# Side-chain recognition between a minibinder and an Aerococcus EIIA protein

A histidine on a strand, with a second histidine and an arginine nearby, marked a polar spot amid the aliphatic side chains of this binding site. The target was EIIA 2 of the phosphoenolpyruvate-dependent sugar phosphotransferase system from Aerococcus, possibly a single domain of the full protein.

Target sequence: MENQIDAIVPQAMILLDEEVENRDAAIHHLVSQAKEANLVNDVKQMEEAVLAREAEVSTAVGYQVAIPHGKSEAVNRPFIGFLRLKDTMLWNDSDEVKLIFLIGVPESNVDNIHLRFIAQLSKNLLNENFRAFISKESSQDKLYEFFKEIDFSVNRD

Starting minibinder, 63 residues: PLSFEEMFAAMERRGGDSGPVARFFRKIFYIVRFDNNRGEFSEVTEELEEIFEEYFREILRRD

Every structure and every statement about binding here comes from computational prediction, not from measurement.

In the starting model, binder helix 2 ran from target Y63 and L126, past V61, to the polar cluster of target R53, H69 and H114. After a loop, binder helix 3 lay along the target helix bearing L115, A119 and K123. Each design was made from, and compared with, the best so far, called the baseline. All mutations were in the binder, and target residues are labelled as such.

## 1. E40W

E40, in the loop between helices 2 and 3, had no steady contact with the target. The predicted effect of tryptophan was neutral, and the baseline stayed. W40 lay against target R53, H69, G70, K71 and H114, so a larger contact surface did not by itself make a better design.

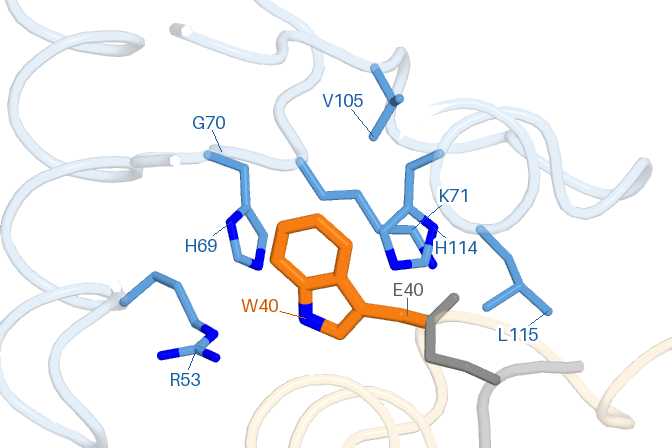
E40W beside target R53, H69, K71 and H114, with the old side chain gray, the new one orange and target residues blue. Each close-up shows one of several predicted models, with close polar atoms joined by dashes; the text counts only contacts that most of the models share.

## 2. K27F+F41Q+V44D

K27 on helix 2 touched target V61 and formed a salt bridge with target D95. Loop residue F41 met target N112, and V44 on helix 3 met target L115 and R116. The calculation disfavored this design, and it was dropped.

F27 kept only the valine contact, while Q41 and D44 had no steady partners. New salt bridges, from R23 to target D95 and R38 to target E56, apparently did not compensate. A carboxylate facing a leucine was a plausible cost, though it was not tested alone.

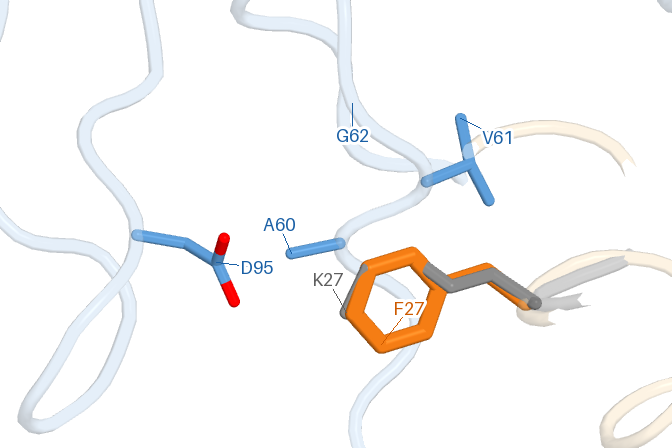
K27F with target V61 and D95.

## 3. F24Y+F25L+E43R

On helix 2, F24 sat among target V61, Y63, S122, L125 and L126, and F25 shared the last of these. E43 on helix 3 paired with target R156. There was no clear predicted gain or loss, so the baseline stood.

Y24 hydrogen-bonded to the backbone of target S122 but left target L125. L25 had no steady contact, R43 only grazed target N112, and Y55 reached target L126. The exchanges may have cancelled out.

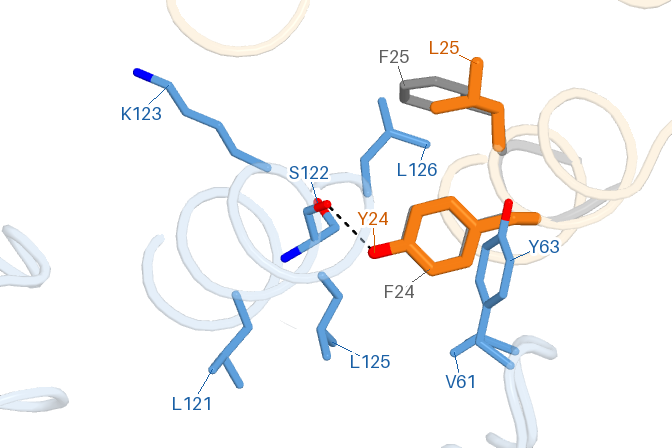
F24Y+F25L with target V61, Y63, S122, L125 and L126.

## 4. I31E+N36I+I51K

On helix 2, I31 rested against target T59 and I67, and N36 against target L115. I51 on helix 3 touched target K123. The result was a large predicted loss, and the mutations were discarded.

E31 formed a salt bridge with target R53 but lost target I67, I36 kept its leucine contact, and K51 came near the like charge of target R156. Desolvation at position 31 and repulsion at position 51 could both have contributed.

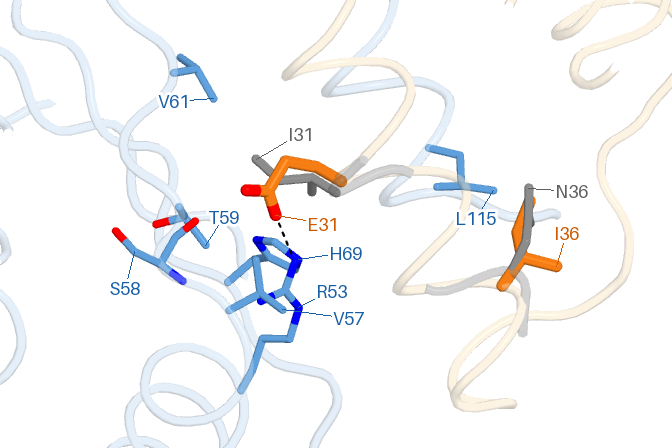
I31E+N36I with target R53, T59, H69 and L115.

## 5. F25I+V44L+L48A

F25 touched target L126, while on helix 3, V44 met target L115 and R116 and L48 covered target A119. The calculation had no real preference, and the baseline remained.

I25 kept its partner, but L44 and A48 merely brushed target N112 and L115, respectively. F41, F52 and Y55 picked up target H114, A119 and L126 in turn, suggesting that aromatic neighbours made up for the lost packing.

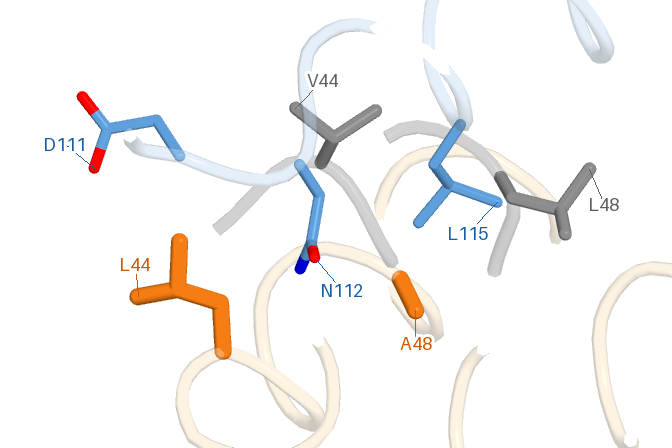
V44L+L48A near target D111, N112 and L115, with the old binder superimposed on the new pose.

## 6. E40N+F41R+L48M

In the loop, E40 had no stable partner and F41 leaned on target N112. L48 touched target A119. These mutations were expected neither to help nor to hurt, and were not kept.

Neither new loop residue held a contact, while M48 still covered the alanine. The F41 ring thus seemed dispensable, and methionine a reasonable nonpolar substitute for leucine.

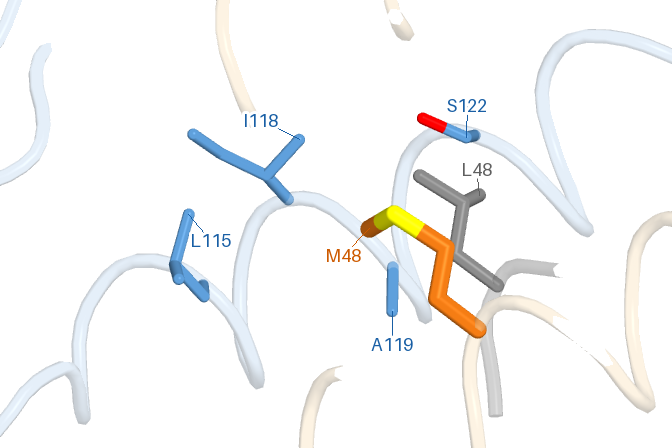
L48M with target L115, I118, A119 and S122.

## 7. P20Q+F25L+N36D

Along helix 2, P20 touched target Y63, F25 target L126, and N36 target L115. The predicted effect was negligible, leaving the baseline in place.

All three contacts survived, and D36 added a hydrogen bond to target N112, while I51 lost target K123. These positions appeared to accept more than one kind of side chain.

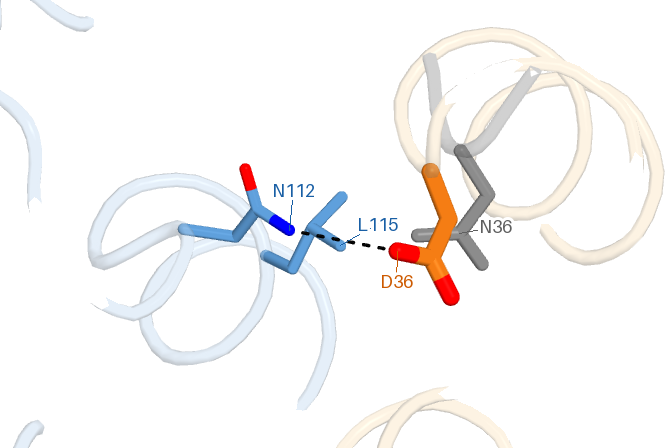
N36D with target N112 and L115.

## 8. K27N+F41Q+E47Q

K27 contacted target V61 and D95, F41 touched target N112, and E47 on helix 3 hydrogen-bonded to target Q120. The calculation placed this design about level with the baseline, which was retained.

N27 kept the valine contact without the salt bridge, and neither glutamine engaged the target steadily. Since the bridge and F41 could both be spared, the loss in design 2 more likely arose from V44D or from phenylalanine at position 27.

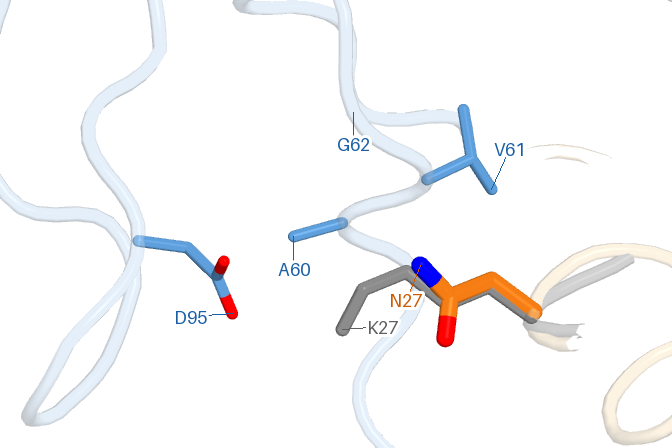
K27N with target V61 and D95.

## 9. Y30F+D35E+I51L

On helix 2, Y30 touched target V57, while D35 formed a salt bridge with target R53 and hydrogen bonds with target H69 and H114. I51 met target K123. Predicted binding hardly changed, and nothing was carried forward.

F30 kept its contact, implying little need for the hydroxyl. E35 preserved the salt bridge and the bond to target H69, and L51 reached target L126 as well as K123, without evident net benefit.

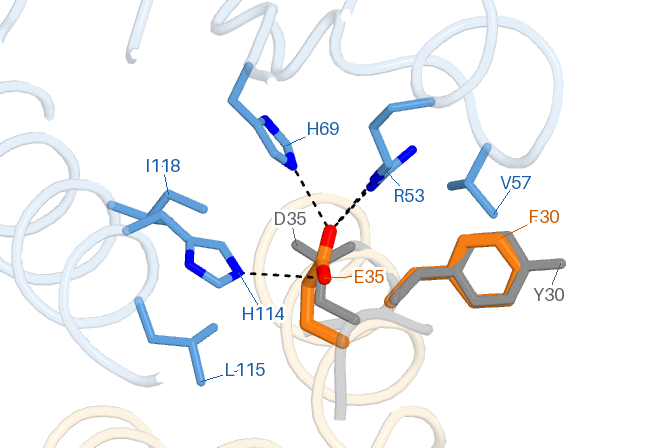
Y30F+D35E with target R53, V57, H69 and H114.

## 10. D35E+E40A+I51V

D35 engaged the target's polar cluster, E40 lacked a steady contact, and I51 lay against target K123. The design was neither favored nor disfavored by the calculation, so the baseline held.

E35 bonded to target R53, H69 and H114, A40 stayed free, and V51 kept the lysine contact. The cluster seemed able to accommodate a carboxylate on either length of side chain.

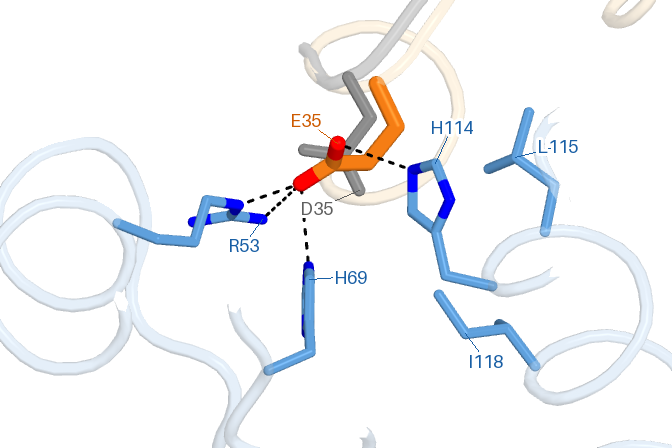
D35E with target R53, H69, H114 and L115.

## 11. K27I+I28Y+E47R

K27 contacted target V61 and D95, and its helix 2 neighbour I28 fitted among target V61, I118 and S122. E47 bonded to target Q120. The predicted effect was strongly negative, and the design was set aside.

No reliable binding pose emerged, so contacts could not explain the loss. Tyrosine may have been too bulky for the space I28 occupied, but the other mutations could not be cleared.

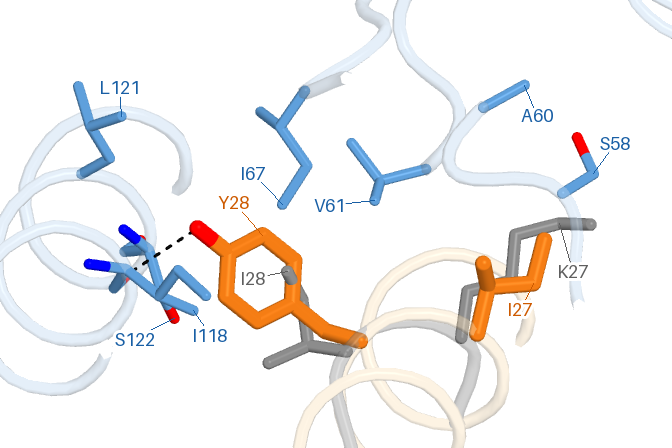
K27I+I28Y with target V61, I67, I118 and S122.

## 12. I28Y+D35S+E47Y

I28 lay between target V61, I118 and S122, D35 bonded to the polar cluster, and E47 to target Q120. This combination was expected to hurt greatly and was not adopted.

Again the binder could not be placed with confidence. Sharing I28Y with design 11 strengthened the case for crowding, although removing the carboxylate at position 35 might also have been costly.

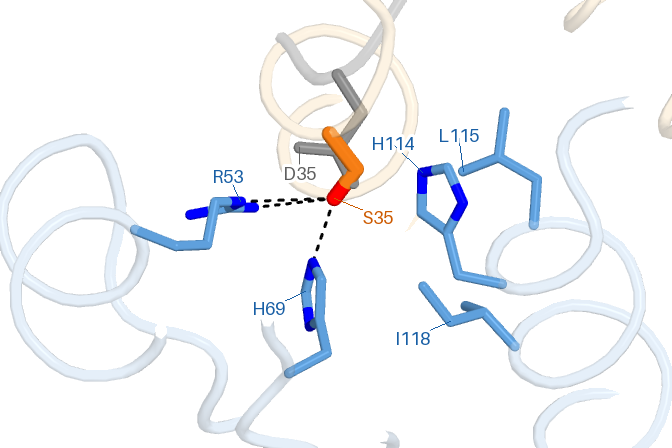
D35S with target R53, H69 and H114.

## 13. I51W

I51 on helix 3 touched only target K123. Tryptophan brought a large predicted gain, and this design became the baseline.

W51 spanned target K123 and L126. Elsewhere, V32 gained target I118, L48 gained target K123, and R38 paired with target E56, while F24 left target L126 and E47 lost its hydrogen bond. The broad indole probably covered the lysine's methylene groups and the leucine together. L51 had reached both in design 9 without a net gain, suggesting that the ring's size and shape mattered.

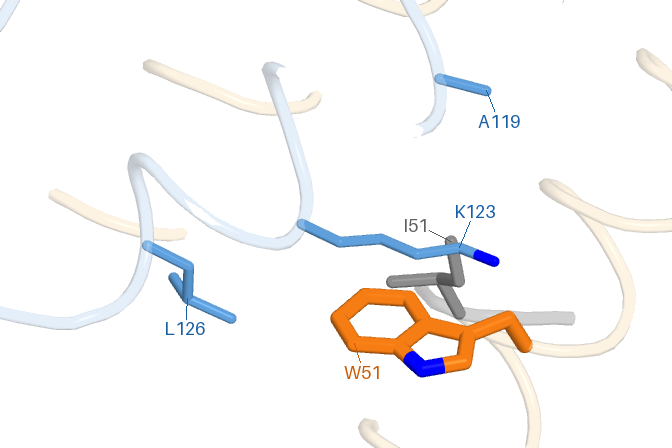
I51W with target A119, K123 and L126.

## 14. G16P

G16, in the loop before helix 2, made no steady target contact. Proline was disfavored by the calculation, and glycine stayed.

P16 also lay clear of the target, yet L48 lost target K123 and F24 regained target L126. Direct contacts offered no explanation. Proline restricts the backbone and may have strained the loop or shifted the helices.

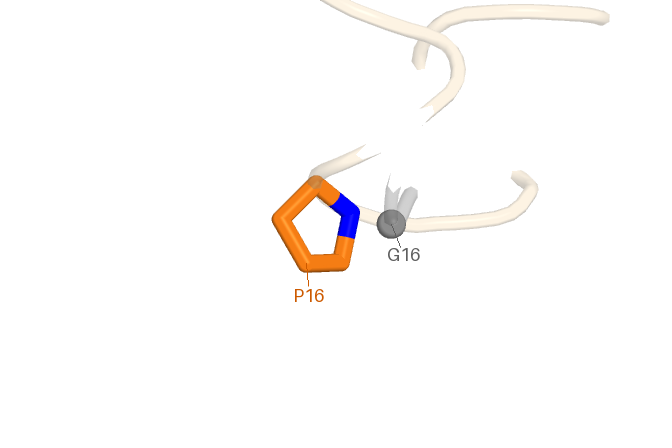
G16P, with the old binder superimposed on the new pose and no target residue near enough to draw.

## 15. P20Q

P20, early in helix 2, rested on target Y63. Glutamine had essentially no predicted effect, and the baseline kept its proline. Q20 touched the same tyrosine, as in design 7, so this contact apparently did not require the proline ring.

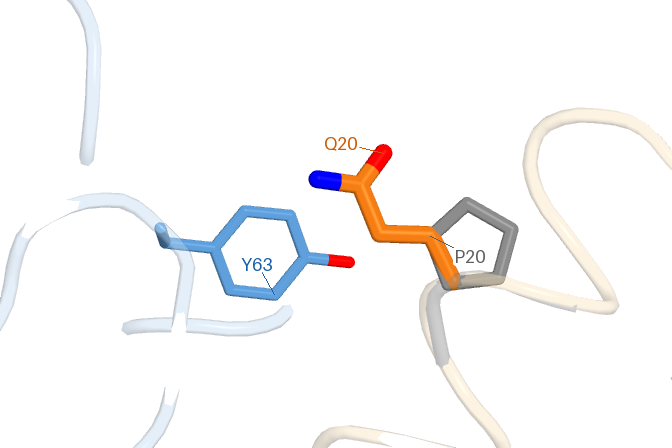
P20Q with target Y63.

## 16. Y55E

Y55, one turn beyond W51 on helix 3, lay against target L126 in the baseline. Glutamate produced a large predicted loss and was rejected.

E55 made no steady contact, V32 lost target I118, and L48 lost target K123. A charged side chain was probably a poor cover for the leucine, and the more distant changes suggested that Y55 helped to seat both helices.

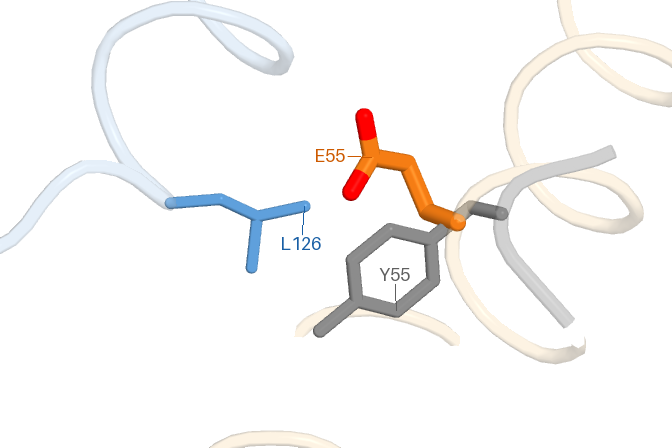
Y55E with target L126.

## 17. V21I+Y30K+T45V

On helix 2, V21 touched target L126 and Y30 target V57. T45 on helix 3 only skimmed target L115. The calculation favored this design, and all three mutations entered the baseline.

Each new residue kept its predecessor's contact, and E47 gained a salt bridge with target R116. Fuller packing by I21 or a less polar surface at V45 might have helped, but the contacts changed little and no single mutation could be credited.

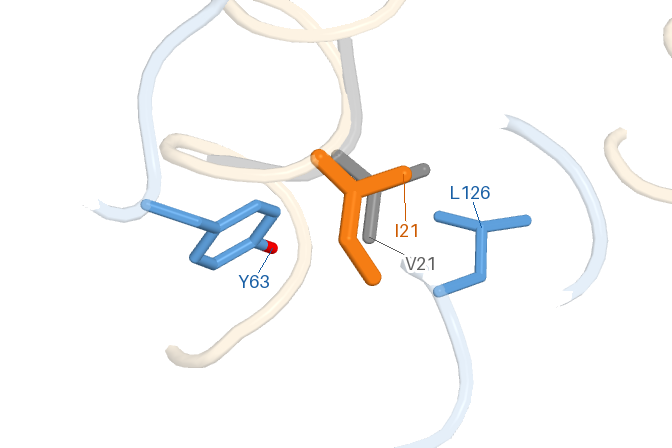
V21I with target Y63 and L126.

## The final design and the target's preferences

The best design was design 17, carrying V21I+Y30K+T45V+I51W. It represented a large predicted gain over the start, with a confidently modelled interface.

Final sequence: PLSFEEMFAAMERRGGDSGPIARFFRKIFKIVRFDNNRGEFSEVVEELEEWFEEYFREILRRD

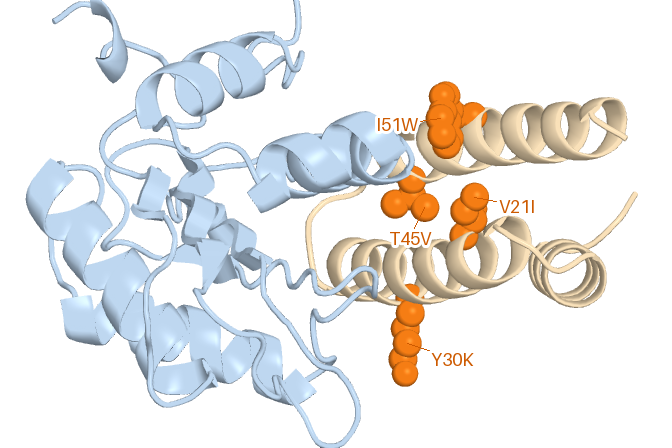
The final complex, with the target pale blue, the binder pale orange and the side chains changed by V21I+Y30K+T45V+I51W as orange spheres.

The predictions most clearly favored aromatic cover for target K123 and L126, supplied by binder W51 and Y55, each supported by a single mutation. Nonpolar I21, F24 and F25 adjoined this patch. Further along helix 2, the favored models placed aliphatic I28 against target V61 and S122, I31 against target T59 and I67, and an aspartate or glutamate at position 35 facing target R53, H69 and H114. Nonpolar V32, V44 and L48 lined the target helix from L115 to K123. The evidence for these preferences was weaker, coming from combined mutations or from contacts alone.

Binder positions 20, 40 and 41 tolerated the substitutions tried in otherwise neutral designs, and extra contacts or salt bridges did not guarantee a predicted gain. The predictions argued against glutamate at position 55 and proline at position 16. With less certainty, they also argued against a bulky ring at position 28 and against charged side chains at positions 31, 44 and 51.